User: Acyl carrier proteins hold their phosphopantetheine arm on the serine of an Asp-Ser-Leu motif. That serine lies in the site I am asking about, on an acyl carrier protein from Pseudobdellovibrionaceae.

The target sequence is MNQYSTQVVDIVNNILHEKFEVPKDALVPTANLKEDLQLDSLDFVDMFILLEQETGKNPQNVDFMKIKNLGDIYQLVSELTVQETVN

The starting design, a 72-residue minibinder, is SPPPLPSEEEIDELIEEALEYAKQYPDEAIEYSKEELRRYAEAYLRRSPVSARALNYFLLALIAYGPPPFPQ

In silico complex, binder last:
């Protein structure tokens, strides 16, 4: 079972695939955002602005130092959205 | 109301916040002087009109990931 809702995964993957041209087969939780997906500092800014627009939530206390892999983005977005999944 | 473009005072405040963020990660944070952060902030603002929020993200990303590959 994945630890992230389908909604979270779809939001993030859609942005990465459509806006940053990341191939769908590269979108795995262990993919390093910088080294594997080749995102730079500008891409991160654009991605977080788009995530804010898609979720309607402001990631005010984002710790970029803790965000290395795609799974870290899924975790962040999960925390920004209301989790309706199981405990 | 829509967020205004950042003033020079807001830019200075965001630079100071980025420097404080770097102190939390002395082993991992990329080091910049205030002057370097100001130059990167100004370069970013010239690329497109952005809000103070976008500039905040950019400065934190500089600390965490390093400068973007600017041409030239």
């Amino acid at each position: 079972m994945n630890q992230y809702s389908t909604q979270v995964v779809d939001i993030v993957n859609n942005i990465l695939h459509e806006k940053f041209e990341v191939p769908k087969d590269a979108l795995v939780p262990t993919a390093n955002l910088k080294e594997d997906l080749q995102l730079d500092s500008l891409d991160f800014v654009d991605m977080f602005i788009l995530l804010e627009q898609e979720t309607g939530k402001n990631p005010q206390n984002v710790d970029f130092m803790k965000i290395k892999n795609l799974g870290d983005i899924y975790q962040l977005v999960s925390e920004l959205t209301v989790q309706e999944t199981v405990n | 109301s829509p967020p205004p473009l950042p003033s020079e005072e807001e830019i200075d405040e965001l630079i100071e916040e980025a420097l404080e963020y770097a102190k939390q990660y002395p082993d991992e944070a990329i080091e910049y002087s205030k002057e370097e952060l100001r130059r990167y902030a100004e370069a970013y603002l010239r690329r497109s009109p952005v809000s103070a929020r976008a500039l905040n993200y950019f400065l934190l990303a500089l600390i965490a990931y390093g400068p973007p590959p600017f041409p030239q």

How do they fit together?

Expert: All the structures and binding effects here are computed, and none is measured. The binder's third helix lies across the target's Ser41 and a hydrophobic patch that includes Phe44, Val45, Phe48 and Phe64. The following loop reaches the target's Asp40 and Leu42, while binder Tyr21 and Tyr25 hydrogen-bond to target Asp63. Each binder mutant is compared with the incumbent, the best design so far.

User: What does R47F+L60V do?

Expert: It is predicted to be harmless, with no real gain, so the starting design stays. Binder Arg47 only grazes the target's Leu42, and phenylalanine there finds no lasting partner. Binder Val60 rests on target Phe64 as leucine does, suggesting that a smaller hydrophobic side chain suffices.

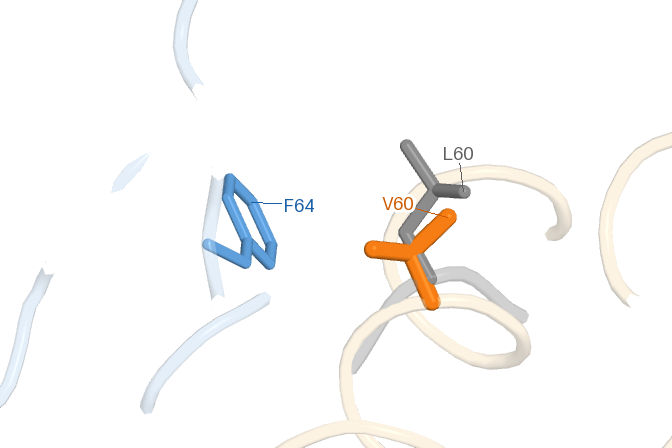
L60V beside target Phe64, with the old side chain gray, the new one orange and target residues blue. In every panel, a dashed line is a polar contact in that particular model; the text follows the consensus of the predictions, so the two can differ.

User: And R53K+A54N+F58Q?

Expert: The modelled interface deteriorates, and the mutant is dropped. Binder Lys53 hydrogen-bonds to target Asn58 but lacks arginine's salt bridge to Glu52. Binder Asn54 reaches target Ile49, while Gln58 keeps only Val45, giving up phenylalanine's contact with Leu42. Binder Tyr57 also leaves target Phe48 and Ile49, though it gains a backbone hydrogen bond. The new polar contacts probably cannot repay these losses.

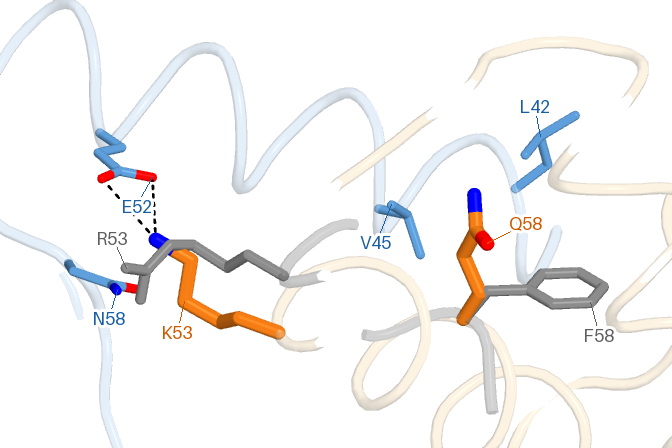
R53K and F58Q with target Leu42, Val45, Glu52 and Asn58.

User: How about A54R+L62M?

Expert: This pair is predicted to be helpful and becomes the incumbent. Binder Ala54 hardly reaches the target, whereas arginine lies along target Ile49 and forms a salt bridge with Asp46. A long side chain with a charged tip suits a greasy spot beside an acid. Binder Met62, like leucine, just brushes target Ser41, so Arg54 is the likelier contributor, though it is not tested alone.

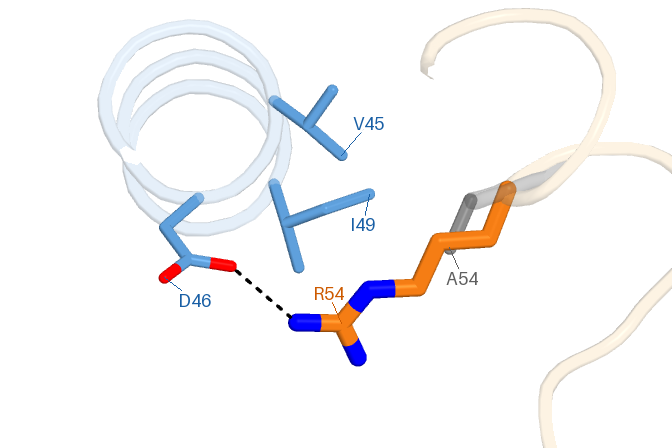
A54R with target Val45, Asp46 and Ile49.

User: What happens with Y44R+L60K+F70Y?

Expert: The modelled interface deteriorates sharply, so none is kept. Binder Arg44 gives up most of tyrosine's contact with target Leu42, which Tyr70 still touches. Binder Lys60 stays against target Phe64 but brings a charge to a hydrophobic surface. Either new charge could be costly.

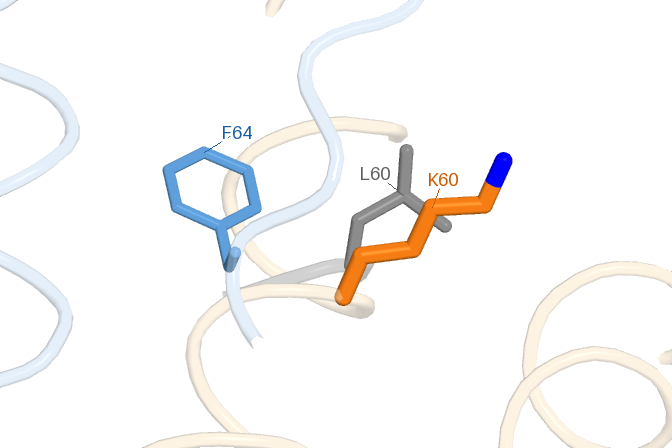
L60K beside target Phe64.

User: Next is E28K+Y44I.

Expert: That is predicted to be harmful, and the incumbent stands. Binder Lys28 touches target Met65 as glutamate does, but Ile44 loses tyrosine's hold on target Leu42, perhaps for lack of reach. Elsewhere, binder Arg54 loses its salt bridge and Tyr57 leaves target Ile49.

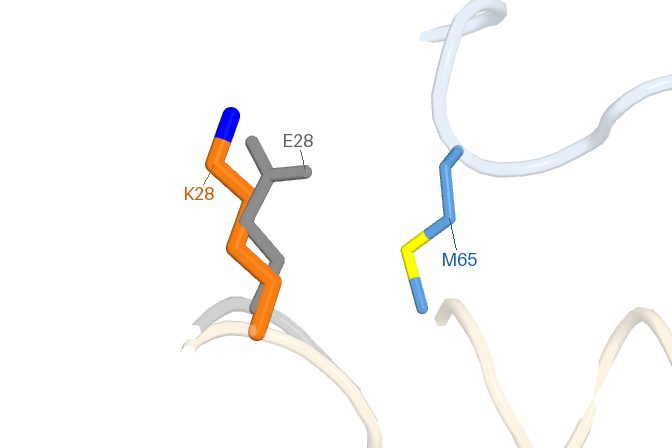
E28K beside target Met65.

User: What about P67Y+P69N?

Expert: Here the modelled interface deteriorates, and both prolines stay. In the incumbent, binder Pro69 sits against target Asp40 and Leu42, and Pro67 skims Ser41. Neither replacement makes a stable contact. Proline restricts the backbone, so the loop may also lose its shape.

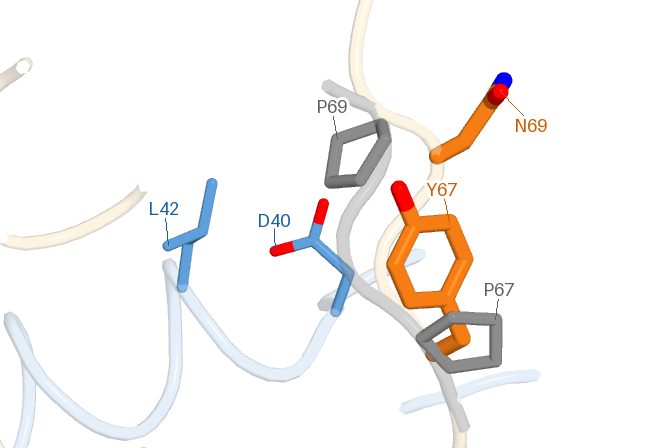
P69N and P67Y with target Asp40 and Leu42.

User: And P3E+Y65W?

Expert: It is predicted to be harmless but no advance, and is not adopted. Binder position 3 stays clear of the target. Binder Trp65 gives up tyrosine's hydrogen bonds to the backbone of target Phe64 and Ile67, keeps Phe44, and spreads onto Leu33, Leu39 and Asp40. The exchange appears roughly even.

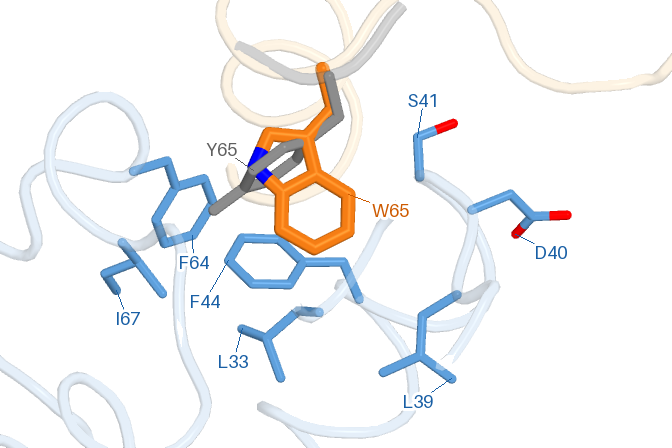
Y65W among target Leu33, Leu39, Asp40, Phe44, Phe64 and Ile67.

User: What does A61L+Y65V do?

Expert: The modelled interface improves greatly, making this the incumbent. Binder Ala61 touches only target Ser41, but leucine reaches Phe44, Val45, Phe48 and Phe64. Binder Val65 loses tyrosine's side-chain hydrogen bonds, yet keeps the backbone bond to target Lys34 and lies against Ser41 and Phe44. Leucine plausibly fills the hydrophobic patch while valine leaves it room, although their shares cannot be separated.

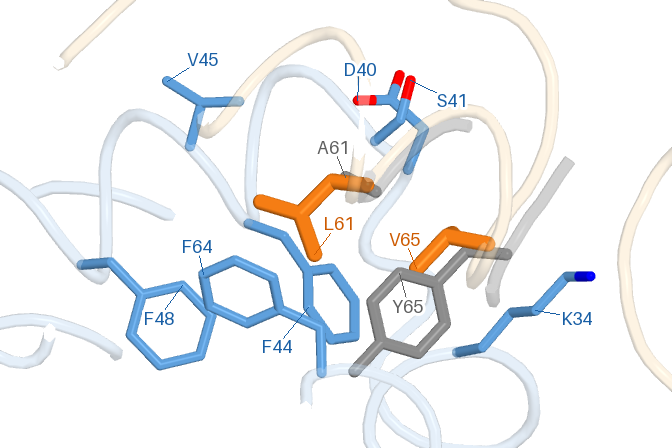
Y65V and A61L with target Lys34, Ser41, Phe44, Val45, Phe48 and Phe64.

User: How does E28D+N56W fare?

Expert: It is predicted to be very harmful and is discarded. Binder Asp28 still touches target Met65, and position 56 has no persistent target contact as either asparagine or tryptophan. The contacts do not explain this result.

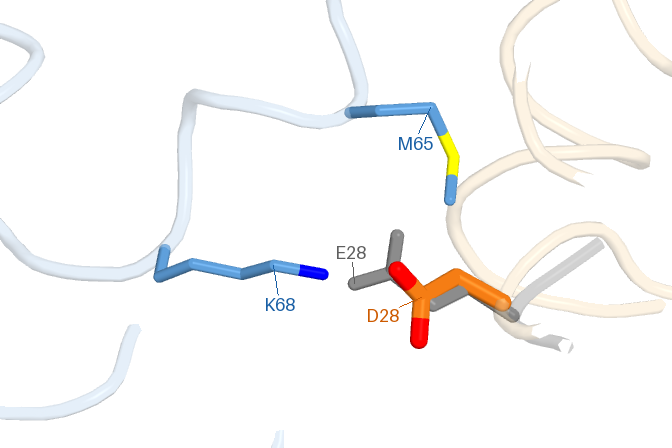
E28D with target Met65 and Lys68.

User: And P3L+A29V+S48G?

Expert: These are predicted to be helpful, and all three enter the incumbent. Binder Val29 settles against target Met65, which alanine scarcely reaches, while Glu28 withdraws from it and Val65 loses its packing on target Lys34. Binder positions 3 and 48 remain off the interface. Better hydrophobic cover for the methionine is a reasonable, unproven explanation.

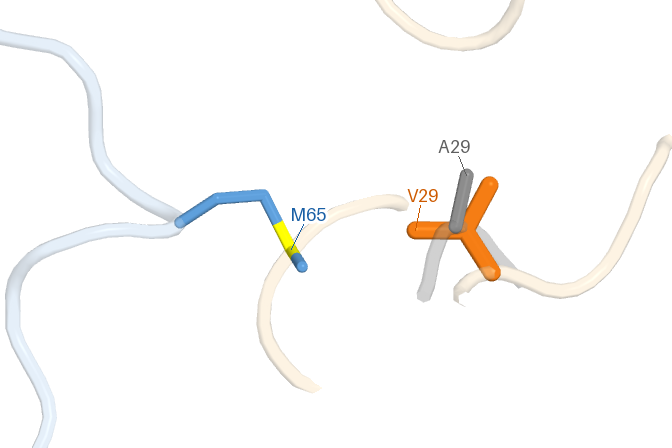
A29V beside target Met65.

User: What about Y25H+R54A+V65F?

Expert: The modelled interface deteriorates badly, so the incumbent holds. Binder His25 keeps target Met65 but loses tyrosine's hydrogen bond to Asp63. Ala54 in the binder forfeits the salt bridge to target Asp46. Binder Phe65 touches target Phe44 and Ile67 but loses the backbone bond to Lys34. With polar links broken in several places, no single mutation can be blamed.

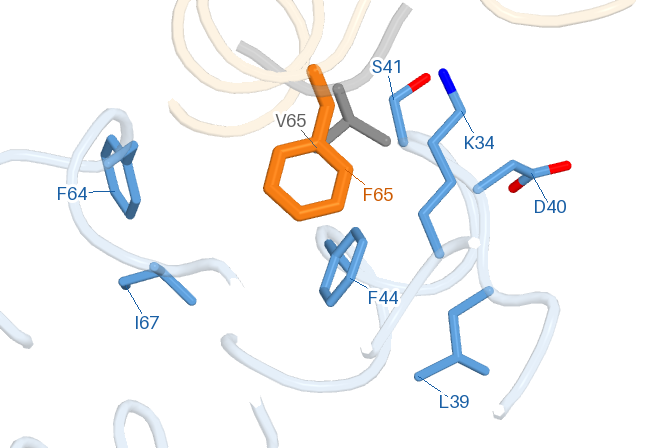
V65F among target Lys34, Ser41, Phe44, Phe64 and Ile67.

User: Then R54Q+L61E?

Expert: This mutant is predicted to be strongly harmful and is rejected. Binder Gln54 still lies on target Ile49 but, being neutral, cannot form the salt bridge with Asp46. Binder Glu61 touches the same hydrophobic residues as leucine, plus target Ser41. Burying a carboxylate among phenylalanines is probably expensive, however well it fills the space.

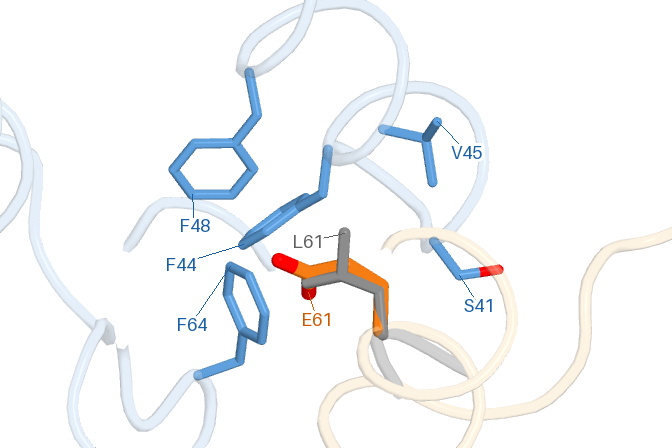
L61E among target Ser41, Phe44, Val45, Phe48 and Phe64.

User: What happens with V65W+P67W?

Expert: The modelled interface deteriorates markedly, and neither is kept. Both tryptophans make broad contact, including with target Lys34 and Phe44. However, binder Gly66 loses its backbone hydrogen bond to target Ser41, and Pro68 and Pro69 leave target Leu42 and Asp40, respectively. The rings seem to displace the loop. Binder Trp65 is tolerated in the earlier mutant, but that one has Ala61 and Pro67.

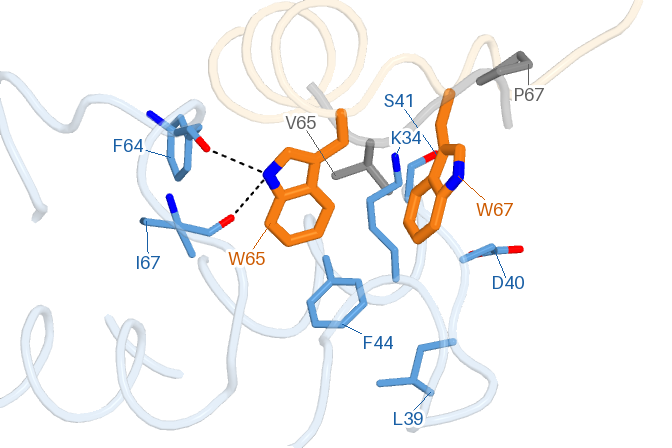
V65W and P67W with target Lys34, Asp40, Ser41, Phe44 and Ile67.

User: And V65Y+P69A?

Expert: It is predicted to be very harmful, leaving the incumbent in place. Binder Tyr65 regains its hydrogen bonds to the backbone of target Phe64 and Ile67 but lacks valine's contact with Ser41. Binder Ala69 loses target Leu42 and only grazes Asp40. Restoring the starting design's hydrogen bonds does not rescue this pair.

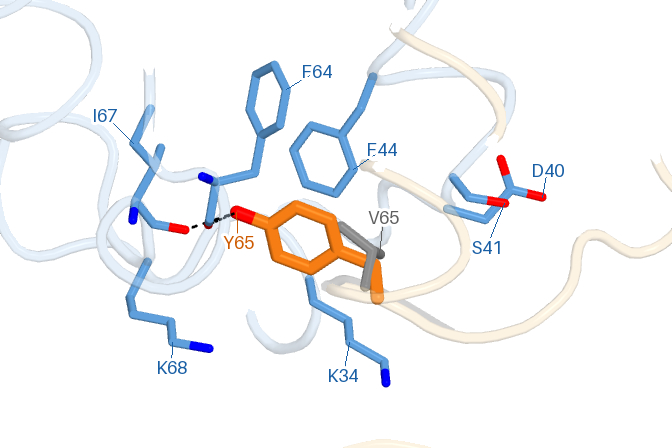
V65Y with target Lys34, Ser41, Phe44, Phe64 and Ile67.

User: How about F58M+V65F+P67H?

Expert: The modelled interface deteriorates severely, and the mutant is set aside. Binder Met58 only skims target Leu42, where phenylalanine sits firmly, and His67 finds no partner. Binder Phe65 touches target Lys34, Asp40, Ser41 and Phe44, but the loop loses Gly66's bond to Ser41 and Pro68's contact with Leu42. As with the two tryptophans, the loop may be pushed aside.

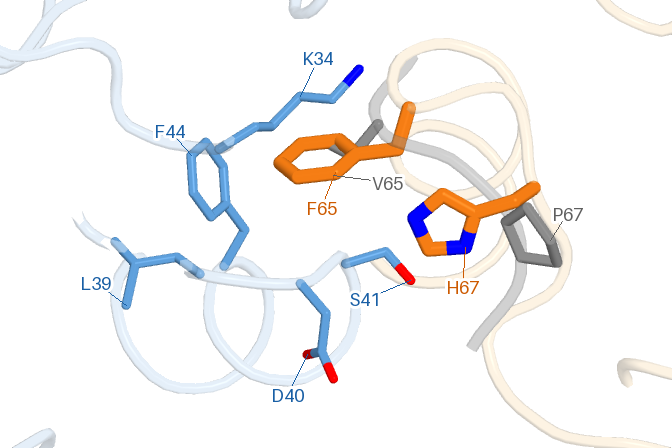
V65F and P67H with target Lys34, Asp40, Ser41 and Phe44.

User: What does V65A+P69A do?

Expert: It is predicted to be harmful and is not carried forward. Binder Ala65 keeps valine's partners, while Ala69 again loses target Leu42 and Arg53 leaves target Asn58. The setback is smaller than with V65Y+P69A, which differs only at binder position 65. That suggests a small side chain fits better than tyrosine there once Leu61 is present.

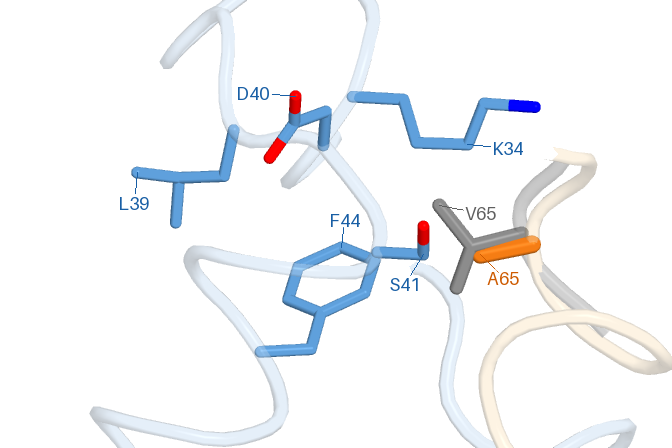
V65A with target Lys34, Ser41 and Phe44.

User: And Y21W+Y44T?

Expert: This pair is predicted to be very harmful and is dropped. No reliable binding arrangement emerges, so the new contacts cannot be read. In the incumbent, binder Tyr21 hydrogen-bonds to target Asp63 and the backbone of Phe64 and Met65, while binder Tyr44 covers target Leu42. Changing both may unsettle opposite edges of the interface.

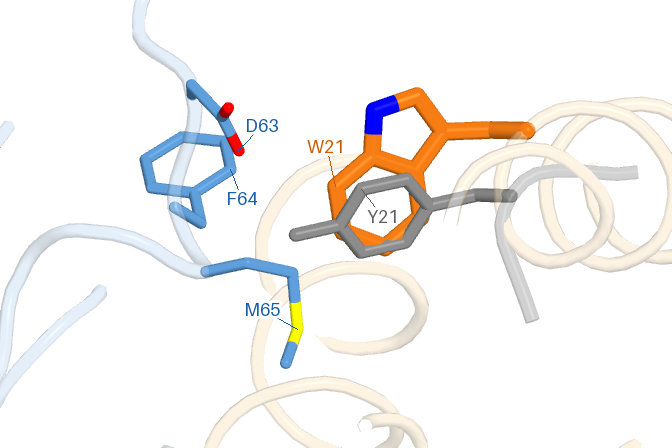
Y21W with target Asp63, Phe64 and Met65.

User: What about Y21R+F70I?

Expert: The modelled interface deteriorates steeply, and the incumbent remains. Binder Arg21 trades all of tyrosine's contacts for a hydrogen bond to the backbone of target Val62, forming no salt bridge with nearby Asp63. Binder Ile70 loses phenylalanine's contact with target Leu42, and Pro69 comes away too. Either change could matter.

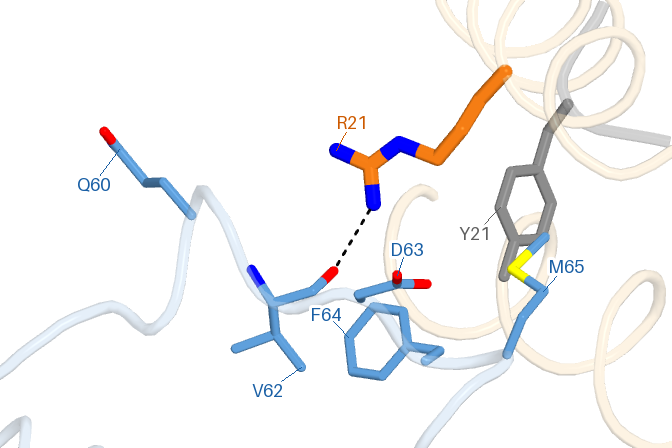
Y21R with target Val62, Asp63, Phe64 and Met65.

User: And Y21F+P68V?

Expert: It is predicted to be harmful, so it is not kept. Binder Phe21 still rests on target Met65 but, lacking the hydroxyl, makes none of tyrosine's hydrogen bonds, and Tyr25 packs less against target Asp63. Binder Val68 keeps target Leu42, yet Pro69 slips off Asp40 and Leu42. Both the missing hydroxyl and a looser loop may contribute.

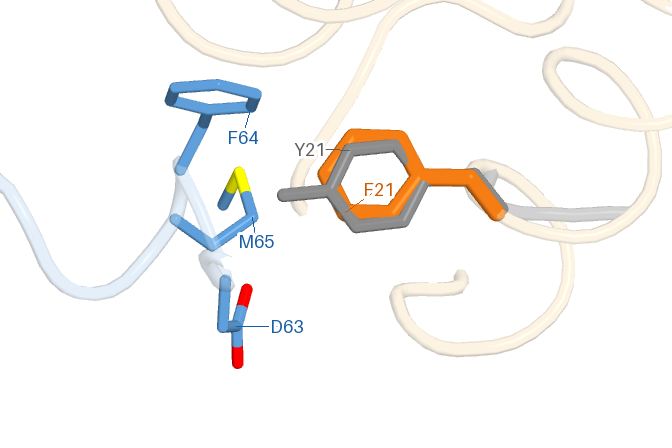
Y21F with target Asp63, Phe64 and Met65.

User: Which design is best overall?

Expert: The one carrying P3L+A29V+S48G+A54R+A61L+L62M+Y65V. Its modelled interface is confidently placed and greatly improves on the start.

Its sequence is SPLPLPSEEEIDELIEEALEYAKQYPDEVIEYSKEELRRYAEAYLRRGPVSARRLNYFLLLMIAVGPPPFPQ

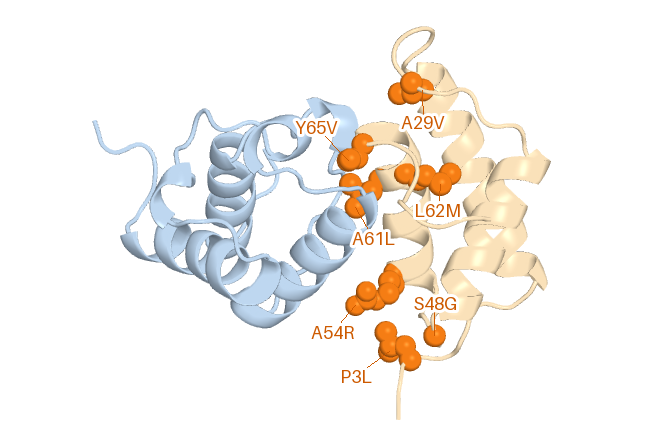
The whole final complex, with the target pale blue, the binder pale orange and side chains that differ from the start as orange spheres.

User: So what does this target want from a binder?

Expert: The predictions favor a hydrophobic center on the binder's third helix: leucine at 61 against target Phe44, Val45, Phe48 and Phe64, with Tyr57 and a nonpolar residue at 60 alongside, and compact valine at 65. Around it they favor binder arginines at 53 and 54 for target Glu52 and Asp46, tyrosines at 21 and 25 for target Asp63, and valine at 29 for target Met65. Target Leu42 is best covered by binder Tyr44, Phe58 and Phe70 and the proline-rich loop, with Gly66 bonded to target Ser41.

Since every mutant combines mutations, these preferences are inferences. They argue against charges in the hydrophobic patch, large rings at binder position 65 alongside Leu61, replacing the loop prolines, and giving up the salt bridges or Tyr21's hydroxyl.